Tuning a nanobody against bacterial acylphosphatase

The surface this nanobody covers on bacterial acylphosphatase is a stretch of helix and the beta strand running beside it. It offers a mix of hydrophobic side chains, charged groups and exposed backbone.

The target sequence is: MAVKRAHLWIEGRVQGVFYRAWTRQMATGLGLKGWVKNLPDGRVEAVFEGPEEKVQEAIKHCWQGPPAARVTDIDIQWEEPEGDYKGFEIRYY

The starting nanobody is: QLQLVESGGGLVQAGGSMRLSCAASRNIEFYVVGWHRQAPGKQRELVAKIVFAVTNYADSVKGRFTISRDNTKNTVYLQMNSLKVEDTAVYYCAARDVLTHETYWGQGTQVTVSS

Computed backbone of the complex, before any changes:
Amino acid sequence: MAVKRAHLWIEGRVQGVFYRAWTRQMATGLGLKGWVKNLPDGRVEAVFEGPEEKVQEAIKHCWQGPPAARVTDIDIQWEEPEGDYKGFEIRYY
Amino acid sequence: QLQLVESGGGLVQAGGSMRLSCAASRNIEFYVVGWHRQAPGKQRELVAKIVFAVTNYADSVKGRFTISRDNTKNTVYLQMNSLKVEDTAVYYCAARDVLTHETYWGQGTQVTVSS
């Protein structure tokens, strides 16, 4: 079973548009673990961990985002999975 | 491996128009495709990019340049209007895979705007 971890930094009009709540719902529906949070510079940061195909699907969804979002870029770093997440959460710190 | 070939560059008078094309060797639907330019003695800068239906432009070209794409031809275009001498540069097409983040570059095409 090929478990992967993707670390994303999402740019555009992505804060104040329900992006984090939308991400949690989307990732949970795909069975992915990790987290999403707002950054002080206006970006959204997310980590997805799970089966590679589902992680890739989540990345595709992140380019769309919720209806009010306007994603202009996503930086992605593929990382070694750590297996230490119990679910998908919104982080505030 | 994705290959990108730019075309459409050349000499144009200030105030004129020019369209650049970037032909890709395969489907580019799931790529961030952009045009960058590099003038002599300056660093390469992003001019415009498109991913799906979302476009983004450098402030210096807003309202004058338009990026568009035709996925059926695997081609991205840069329409450049109201050209200025300061637009003179080598223009490069770049494509970044939306999933892997791997980036591919074309060879560049020269645009020269004369006064």

Every structure here is computed, and every effect reflects a model's assessment of the interface, with nothing measured. Residues are numbered sequentially along each chain, without an antibody numbering scheme.

At the start, binder residues Val32, Val51, Phe52 and Val98, drawn from all three CDR loops, gather around Trp63 on the target's helix. Along the strand, binder Lys49 and Arg96 form salt bridges with target Asp73. Each mutant is built on the best nanobody so far, called the template, and compared with it.

Lys49Ser + Phe52Met changes two CDR2 residues, the lysine paired with target Asp73 and the phenylalanine resting on target Trp63. Which binds more strongly, mutant or template? The template is predicted to. The mutant has no reliable modelled position on the target, so its contacts are unknown. Trading a flat ring for a flexible chain may loosen the fit against the tryptophan, though the shorter serine could also contribute.

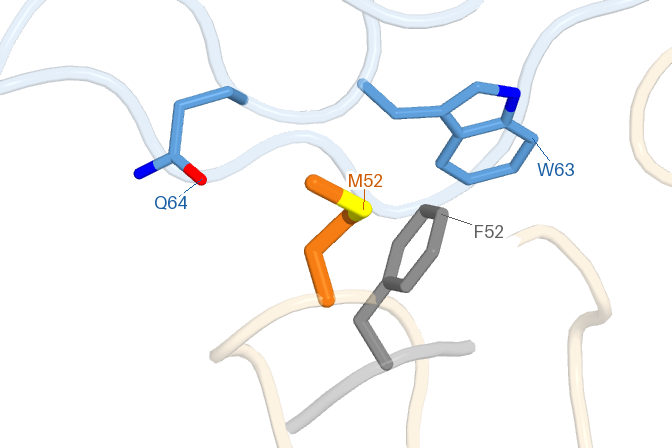
Phe52Met is shown near target Trp63 and Gln64, with the old side chain gray, the new one orange and target residues blue. In every panel, a dashed line is a polar contact in that particular model; a bond that most other predictions lack is treated as absent in the text.

Val51Ser + Arg96Gln replaces a CDR2 valine lying against target Trp63 and the CDR3 arginine that pairs with target Asp73. Which direction does binding move? Downward, in the prediction. The model cannot place this mutant with confidence either. Serine offers less hydrophobic surface than valine and glutamine has no charge, so either loss could be responsible.

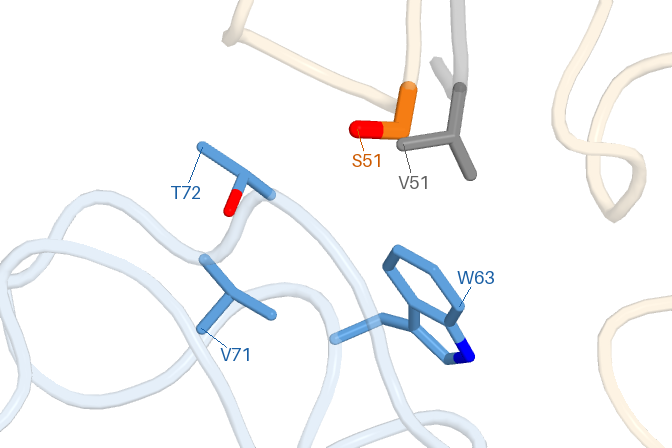
Val51Ser is shown with target Trp63, Val71 and Thr72.

Arg96Asn + Thr100Tyr alters the same arginine, along with a CDR3 threonine that only grazes target Trp78. Is this an improvement over the template? No, it is a predicted step backward. There is no trustworthy structure to inspect, but asparagine, like glutamine, cannot form a salt bridge with target Asp73. That suggests the charge matters, although the bulky tyrosine may carry its own cost.

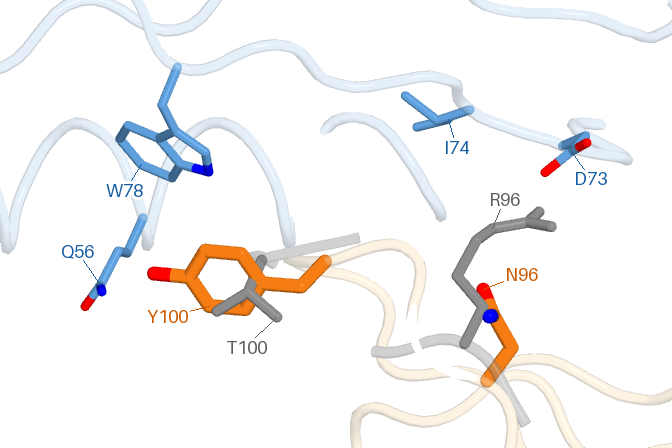
Thr100Tyr and Arg96Asn are shown with target Gln56, Asp73, Ile74 and Trp78.

In Thr55Asp + Val98Trp, the original CDR2 threonine makes a backbone hydrogen bond to target Arg70. The CDR3 valine makes one to target Trp63 and also leans against it. Does the mutant bind less well? Yes, it is expected to. Its placement is uncertain, and one guess is that tryptophan is too large for the space valine occupies.

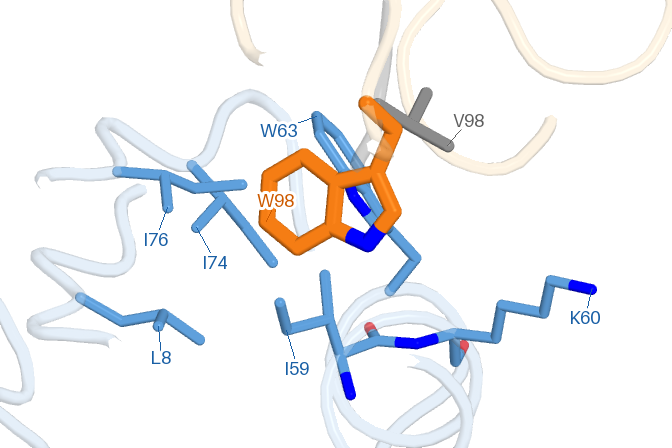
Val98Trp is overlaid on the template's pose, among target Leu8, Ile59, Lys60, Trp63, Ile74 and Ile76.

Lys49Pro + Val54Ile swaps the lysine bridging to target Asp73 and a CDR2 valine that touches target Arg70 and Thr72. Which way does affinity move? Predicted affinity goes down, and no convincing complex emerges. Proline restricts the backbone and removes a hydrogen bond donor, so it may distort the base of CDR2, but this pair cannot separate the two effects.

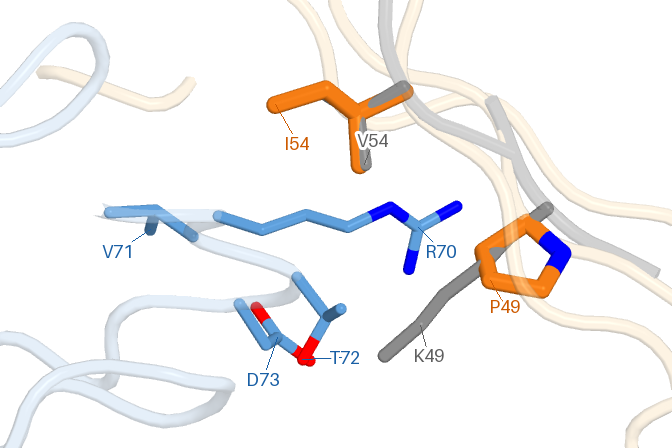
Val54Ile and Lys49Pro are overlaid on the template's pose, beside target Arg70, Val71, Thr72 and Asp73.

Phe30Trp + Ala53Gly changes one residue in CDR1 and one in CDR2, neither in regular contact with the target. Which ranks higher, mutant or template? The mutant is predicted to bind far more strongly, and it becomes the template. Trp30 lies against target Gln56 and Lys60, suggesting that its larger ring reaches helix surface that phenylalanine misses. Gly53 makes no lasting contact but might help by letting its loop bend.

The interface also shifts elsewhere. Binder Phe52 picks up target Lys60, binder Val54 moves from target Arg70 and Thr72 to Gln64, and binder Asn56 hydrogen bonds to the backbone of target Val71. Binder Lys49 gives up its salt bridge, which therefore seems dispensable in this arrangement.

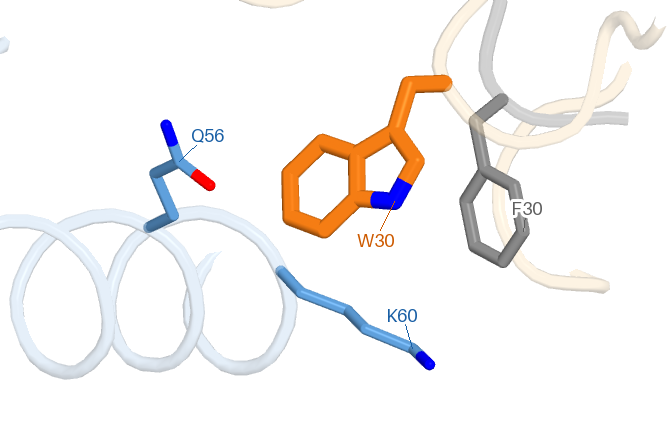
Phe30Trp is shown with target Gln56 and Lys60.

Val54Ile + His101Arg replaces the valine now beside target Gln64 and a CDR3 histidine that touches target Asp75 and hydrogen bonds to the backbone of target Ile76. Where does binding go? Upward, by the model's estimate, and both mutations are carried forward. Ile54 covers target Trp63 as well as Gln64. Arg101 forms a salt bridge with target Asp75 and a hydrogen bond to the backbone of target Ile74. Fuller hydrophobic packing and a positive charge facing the acidic strand could both contribute.

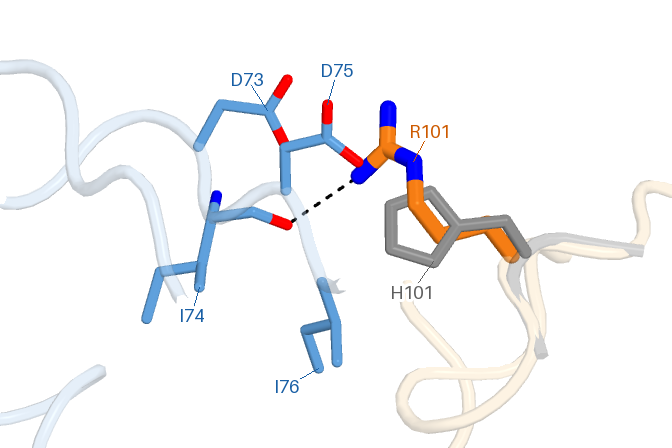
His101Arg is shown with target Asp73, Ile74, Asp75 and Ile76.

Trp30Asp + Ile54Lys puts charges in place of the tryptophan on target Gln56 and Lys60 and the isoleucine on target Trp63 and Gln64. Does it improve on the template? No, predicted binding takes a large step backward. Asp30 forms a salt bridge with target Lys60, and Lys54 hydrogen bonds to the backbone of target Gln64. However, binder Glu29 loses its own bridge to that lysine, and binder Asn56 lets go of target Val71 and Thr72. Polar contacts must compete with water, and these probably fail to repay the lost packing.

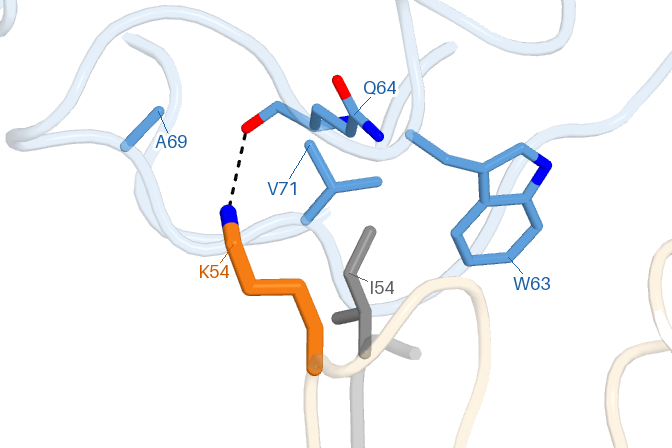
Ile54Lys is shown with target Trp63, Gln64, Ala69 and Val71.

Ile28Thr + Asn56Gln alters a CDR1 isoleucine with no regular target contact and the CDR2 asparagine that touches target Thr72 and bonds to the backbone of target Val71. Does this mutant bind less well? No, it is predicted to bind better, and it becomes the template. Binder Gln56 keeps the hydrogen bond and lies along target Arg70, while Thr28 stays clear of the interface. Elsewhere, binder Leu99 gains contact with target Ile59, binder Thr55 loses its bond to target Arg70, and the nanobody's framework Lys62 comes near that like-charged arginine. Glutamine's extra reach may help, though an indirect effect of Thr28 remains possible.

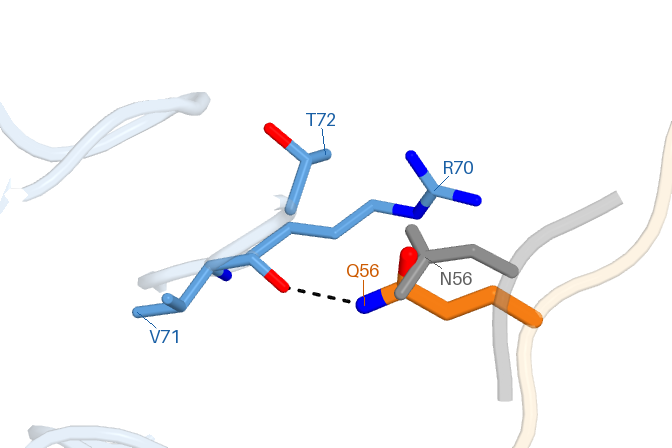
Asn56Gln is shown with target Arg70, Val71 and Thr72.

Glu29Asp + Ile54Leu shortens a CDR1 glutamate that now only brushes target Lys60 and reshapes the side chain on target Trp63 and Gln64. Which direction does affinity move? Nowhere much: the computed affinity stays about the same, and the template is kept. Asp29 has no persistent contact, while Leu54 touches the same residues as isoleucine. The site seems to accept either of these similarly sized hydrophobic side chains.

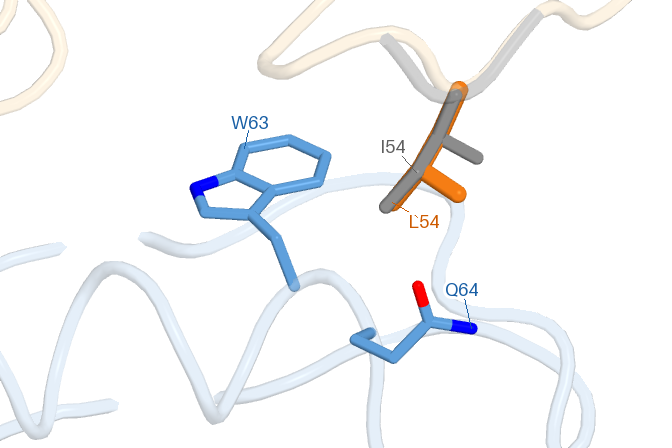
Ile54Leu is shown with target Trp63 and Gln64.

Leu99His + Arg101Ile changes two CDR3 residues. The leucine nestles against target Gln56, Ile59 and Trp78, with a backbone hydrogen bond to the last, and the arginine now bridges to target Asp73 and Asp75. Which binds more strongly, mutant or template? The template, by a wide predicted margin. The mutant cannot be placed reliably. It puts a polar ring at a largely hydrophobic site and a hydrocarbon beside acidic residues, and either mismatch could be costly.

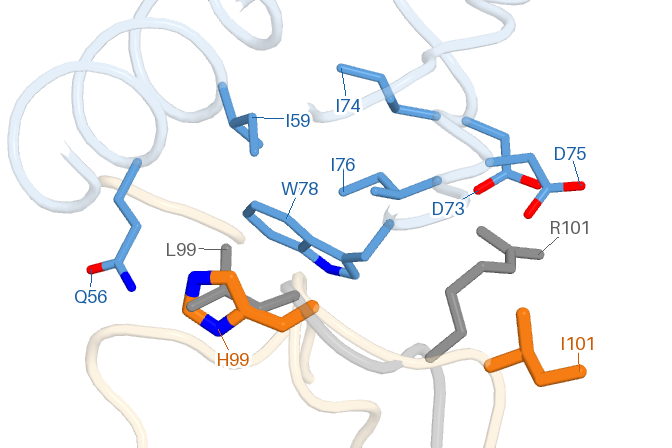
Leu99His and Arg101Ile are overlaid on the template's pose, with target Gln56, Ile59, Asp73 through Ile76, and Trp78.

Val51Ile + Val98Asp replaces one valine resting on target Trp63 and another in light contact with target Ile59, Trp63 and Ile76. Which way does binding move? Sharply downward in the prediction, with no dependable structure to explain it. Aspartate may be poorly tolerated among those hydrophobic neighbours, or the larger isoleucine may crowd the tryptophan.

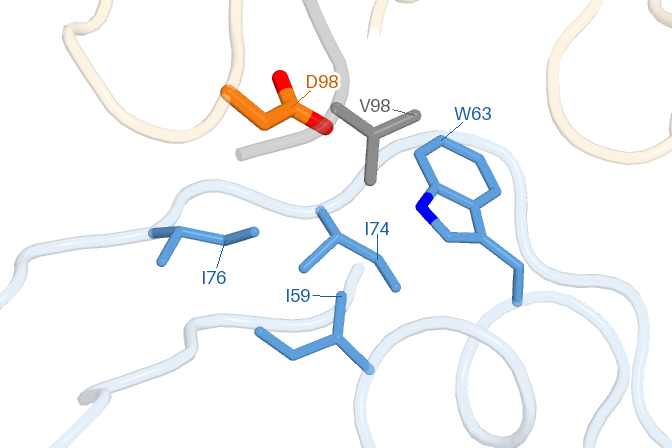
Val98Asp is shown with target Ile59, Trp63, Ile74 and Ile76.

Glu29Gln + Ile54Phe neutralizes the glutamate skimming target Lys60 and enlarges the residue on target Trp63 and Gln64. Is this an improvement? No, modelled binding is much weaker. Gln29 has no regular partner, and Phe54 sits over on the strand, against target Arg70, Val71 and Thr72. Binder Gln56 loses its hydrogen bond there, and binder Trp30 and Phe52 lose part of their hold on the helix, although Val98 and Leu99 gain some. The ring may be too bulky for isoleucine's site, shifting the whole nanobody.

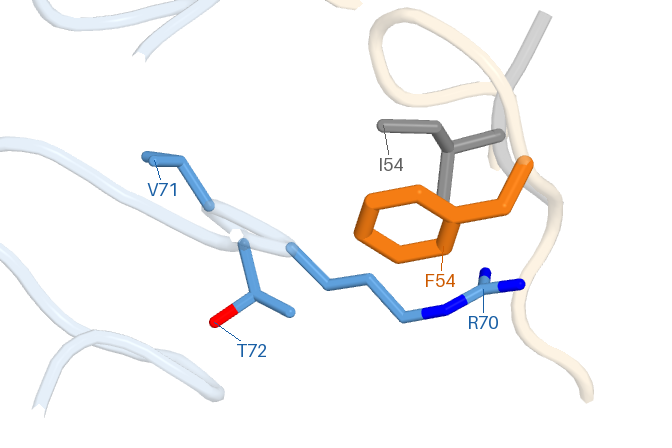
Ile54Phe is shown with target Arg70, Val71 and Thr72, with the template overlaid on the mutant's pose.

Trp30Tyr + Arg101Lys exchanges the ring on target Gln56 and Lys60 and the positive group between target Asp73 and Asp75. Does the mutant bind less well? Yes, far less well, according to the prediction. Tyr30 scarcely reaches target Lys60. Lys101 keeps the bridge to target Asp75 and engages target Ile76 but misses Asp73, and binder Leu99 no longer rests against target Trp78. Keeping the chemical class seems insufficient, perhaps because tryptophan's breadth or arginine's wide, forked tip is needed to span its partners.

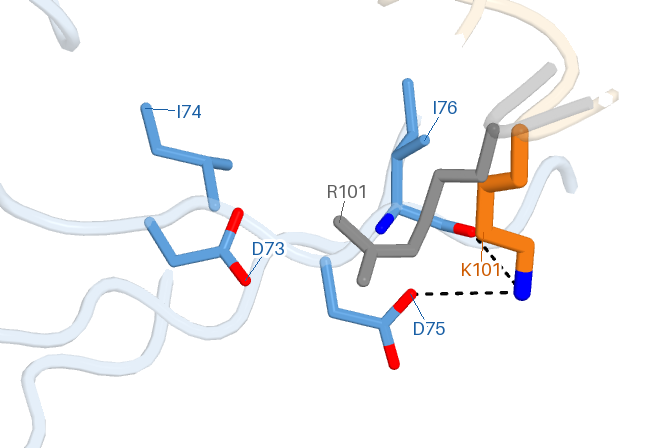
Arg101Lys is shown with target Asp73, Ile74, Asp75 and Ile76.

Gln56Tyr + Tyr57Trp changes neighbours in the binder's CDR2. The glutamine lies on target Arg70 and bonds to the backbone of target Val71, while the tyrosine just brushes that arginine. Where does affinity go? It is predicted to stay roughly level, so the template stands. Tyr56 keeps the hydrogen bond and spreads across target Arg70, Val71 and Thr72, while Trp57 makes no lasting contact. Binder Thr55 regains its bond to target Arg70, and binder Lys62 is no longer close to that charge. These contacts look favorable and do not explain the flat result.

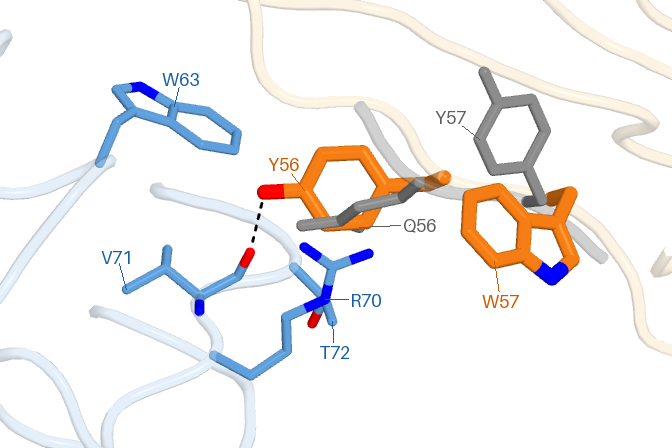
Gln56Tyr and Tyr57Trp are shown with target Trp63, Arg70, Val71 and Thr72.

Trp30Glu + Arg101Phe replaces the tryptophan covering target Gln56 and Lys60 and the arginine paired with target Asp73 and Asp75. Which is the stronger binder, mutant or template? The prediction favors the template by far. Glu30 forms a salt bridge with target Lys60, and Phe101 touches target Asp75 and Ile76 with no charge to offer. Binder Ile54 comes off the helix, and binder Gln56 loses its hydrogen bond. As with Asp30, a new salt bridge apparently cannot make up for what the pair removes.

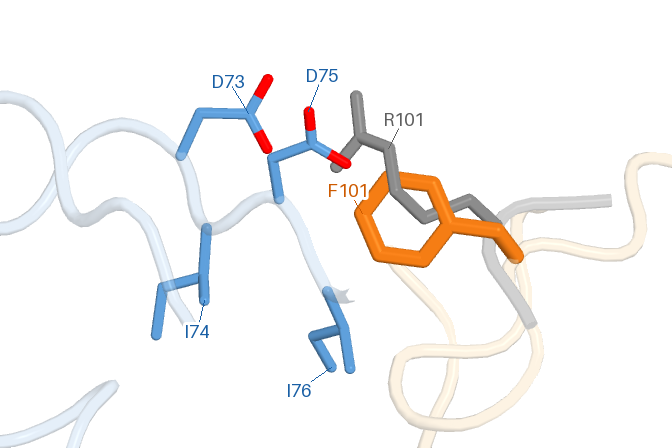
Arg101Phe is shown with target Asp73, Ile74, Asp75 and Ile76.

Phe52Trp + Leu99Phe enlarges the phenylalanine on target Lys60 and Trp63 and the leucine on target Gln56, Ile59 and Trp78. Which direction does binding move? Predicted binding falls steeply. Trp52 adds contact with target Ile59, but Phe99 leaves the helix and touches target Ile76 and Trp78, while binder Arg101 loses its hold on target Asp75. The added bulk may push CDR3 out of position.

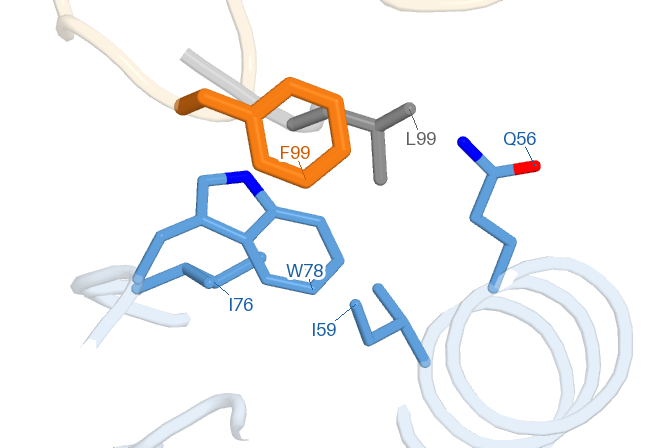
Leu99Phe is shown with target Gln56, Ile59, Ile76 and Trp78.

The best design overall carries Ile28Thr + Phe30Trp + Ala53Gly + Val54Ile + Asn56Gln + His101Arg. It is predicted to bind far better than the starting nanobody, and its interface is modelled with confidence.

Its sequence is: QLQLVESGGGLVQAGGSMRLSCAASRNTEWYVVGWHRQAPGKQRELVAKIVFGITQYADSVKGRFTISRDNTKNTVYLQMNSLKVEDTAVYYCAARDVLTRETYWGQGTQVTVSS

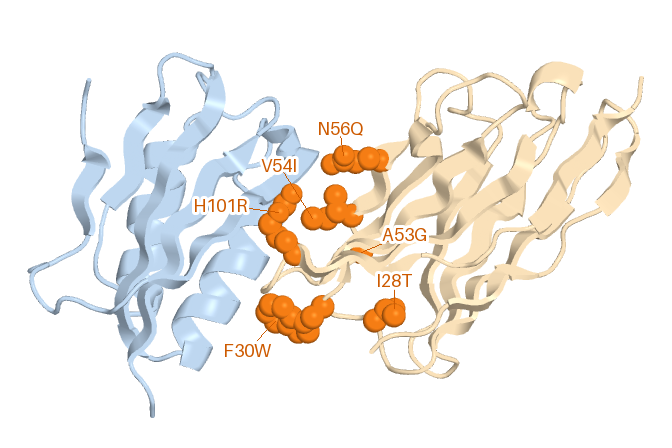
The whole final complex is shown with the target pale blue, the binder pale orange and the side chains that differ from the start as orange spheres.

Against this target's helix, the predictions favor closely fitted hydrophobic side chains. Binder Trp30 covers target Gln56 and Lys60, while binder Val32, Val51, Phe52 and an isoleucine or leucine at position 54 surround target Trp63. Binder Leu99 links the helix to target Trp78. Along the strand, they favor positive charge and backbone hydrogen bonds: binder Arg96 and Arg101 meet target Asp73 and Asp75, binder Lys49 bonds to target Thr72, and a glutamine or tyrosine at binder position 56 bonds to target Val71.

Because the mutations come in pairs, lessons about single positions remain inferences. With that limit, the predictions argue against replacing the binder's Trp30 or either interface arginine, putting proline at 49, or placing polar or charged groups at 51, 54, 98 or 99. They also disfavor larger aromatic side chains at 52, 54, 98 and 99, where a close fit seems to matter more than added bulk.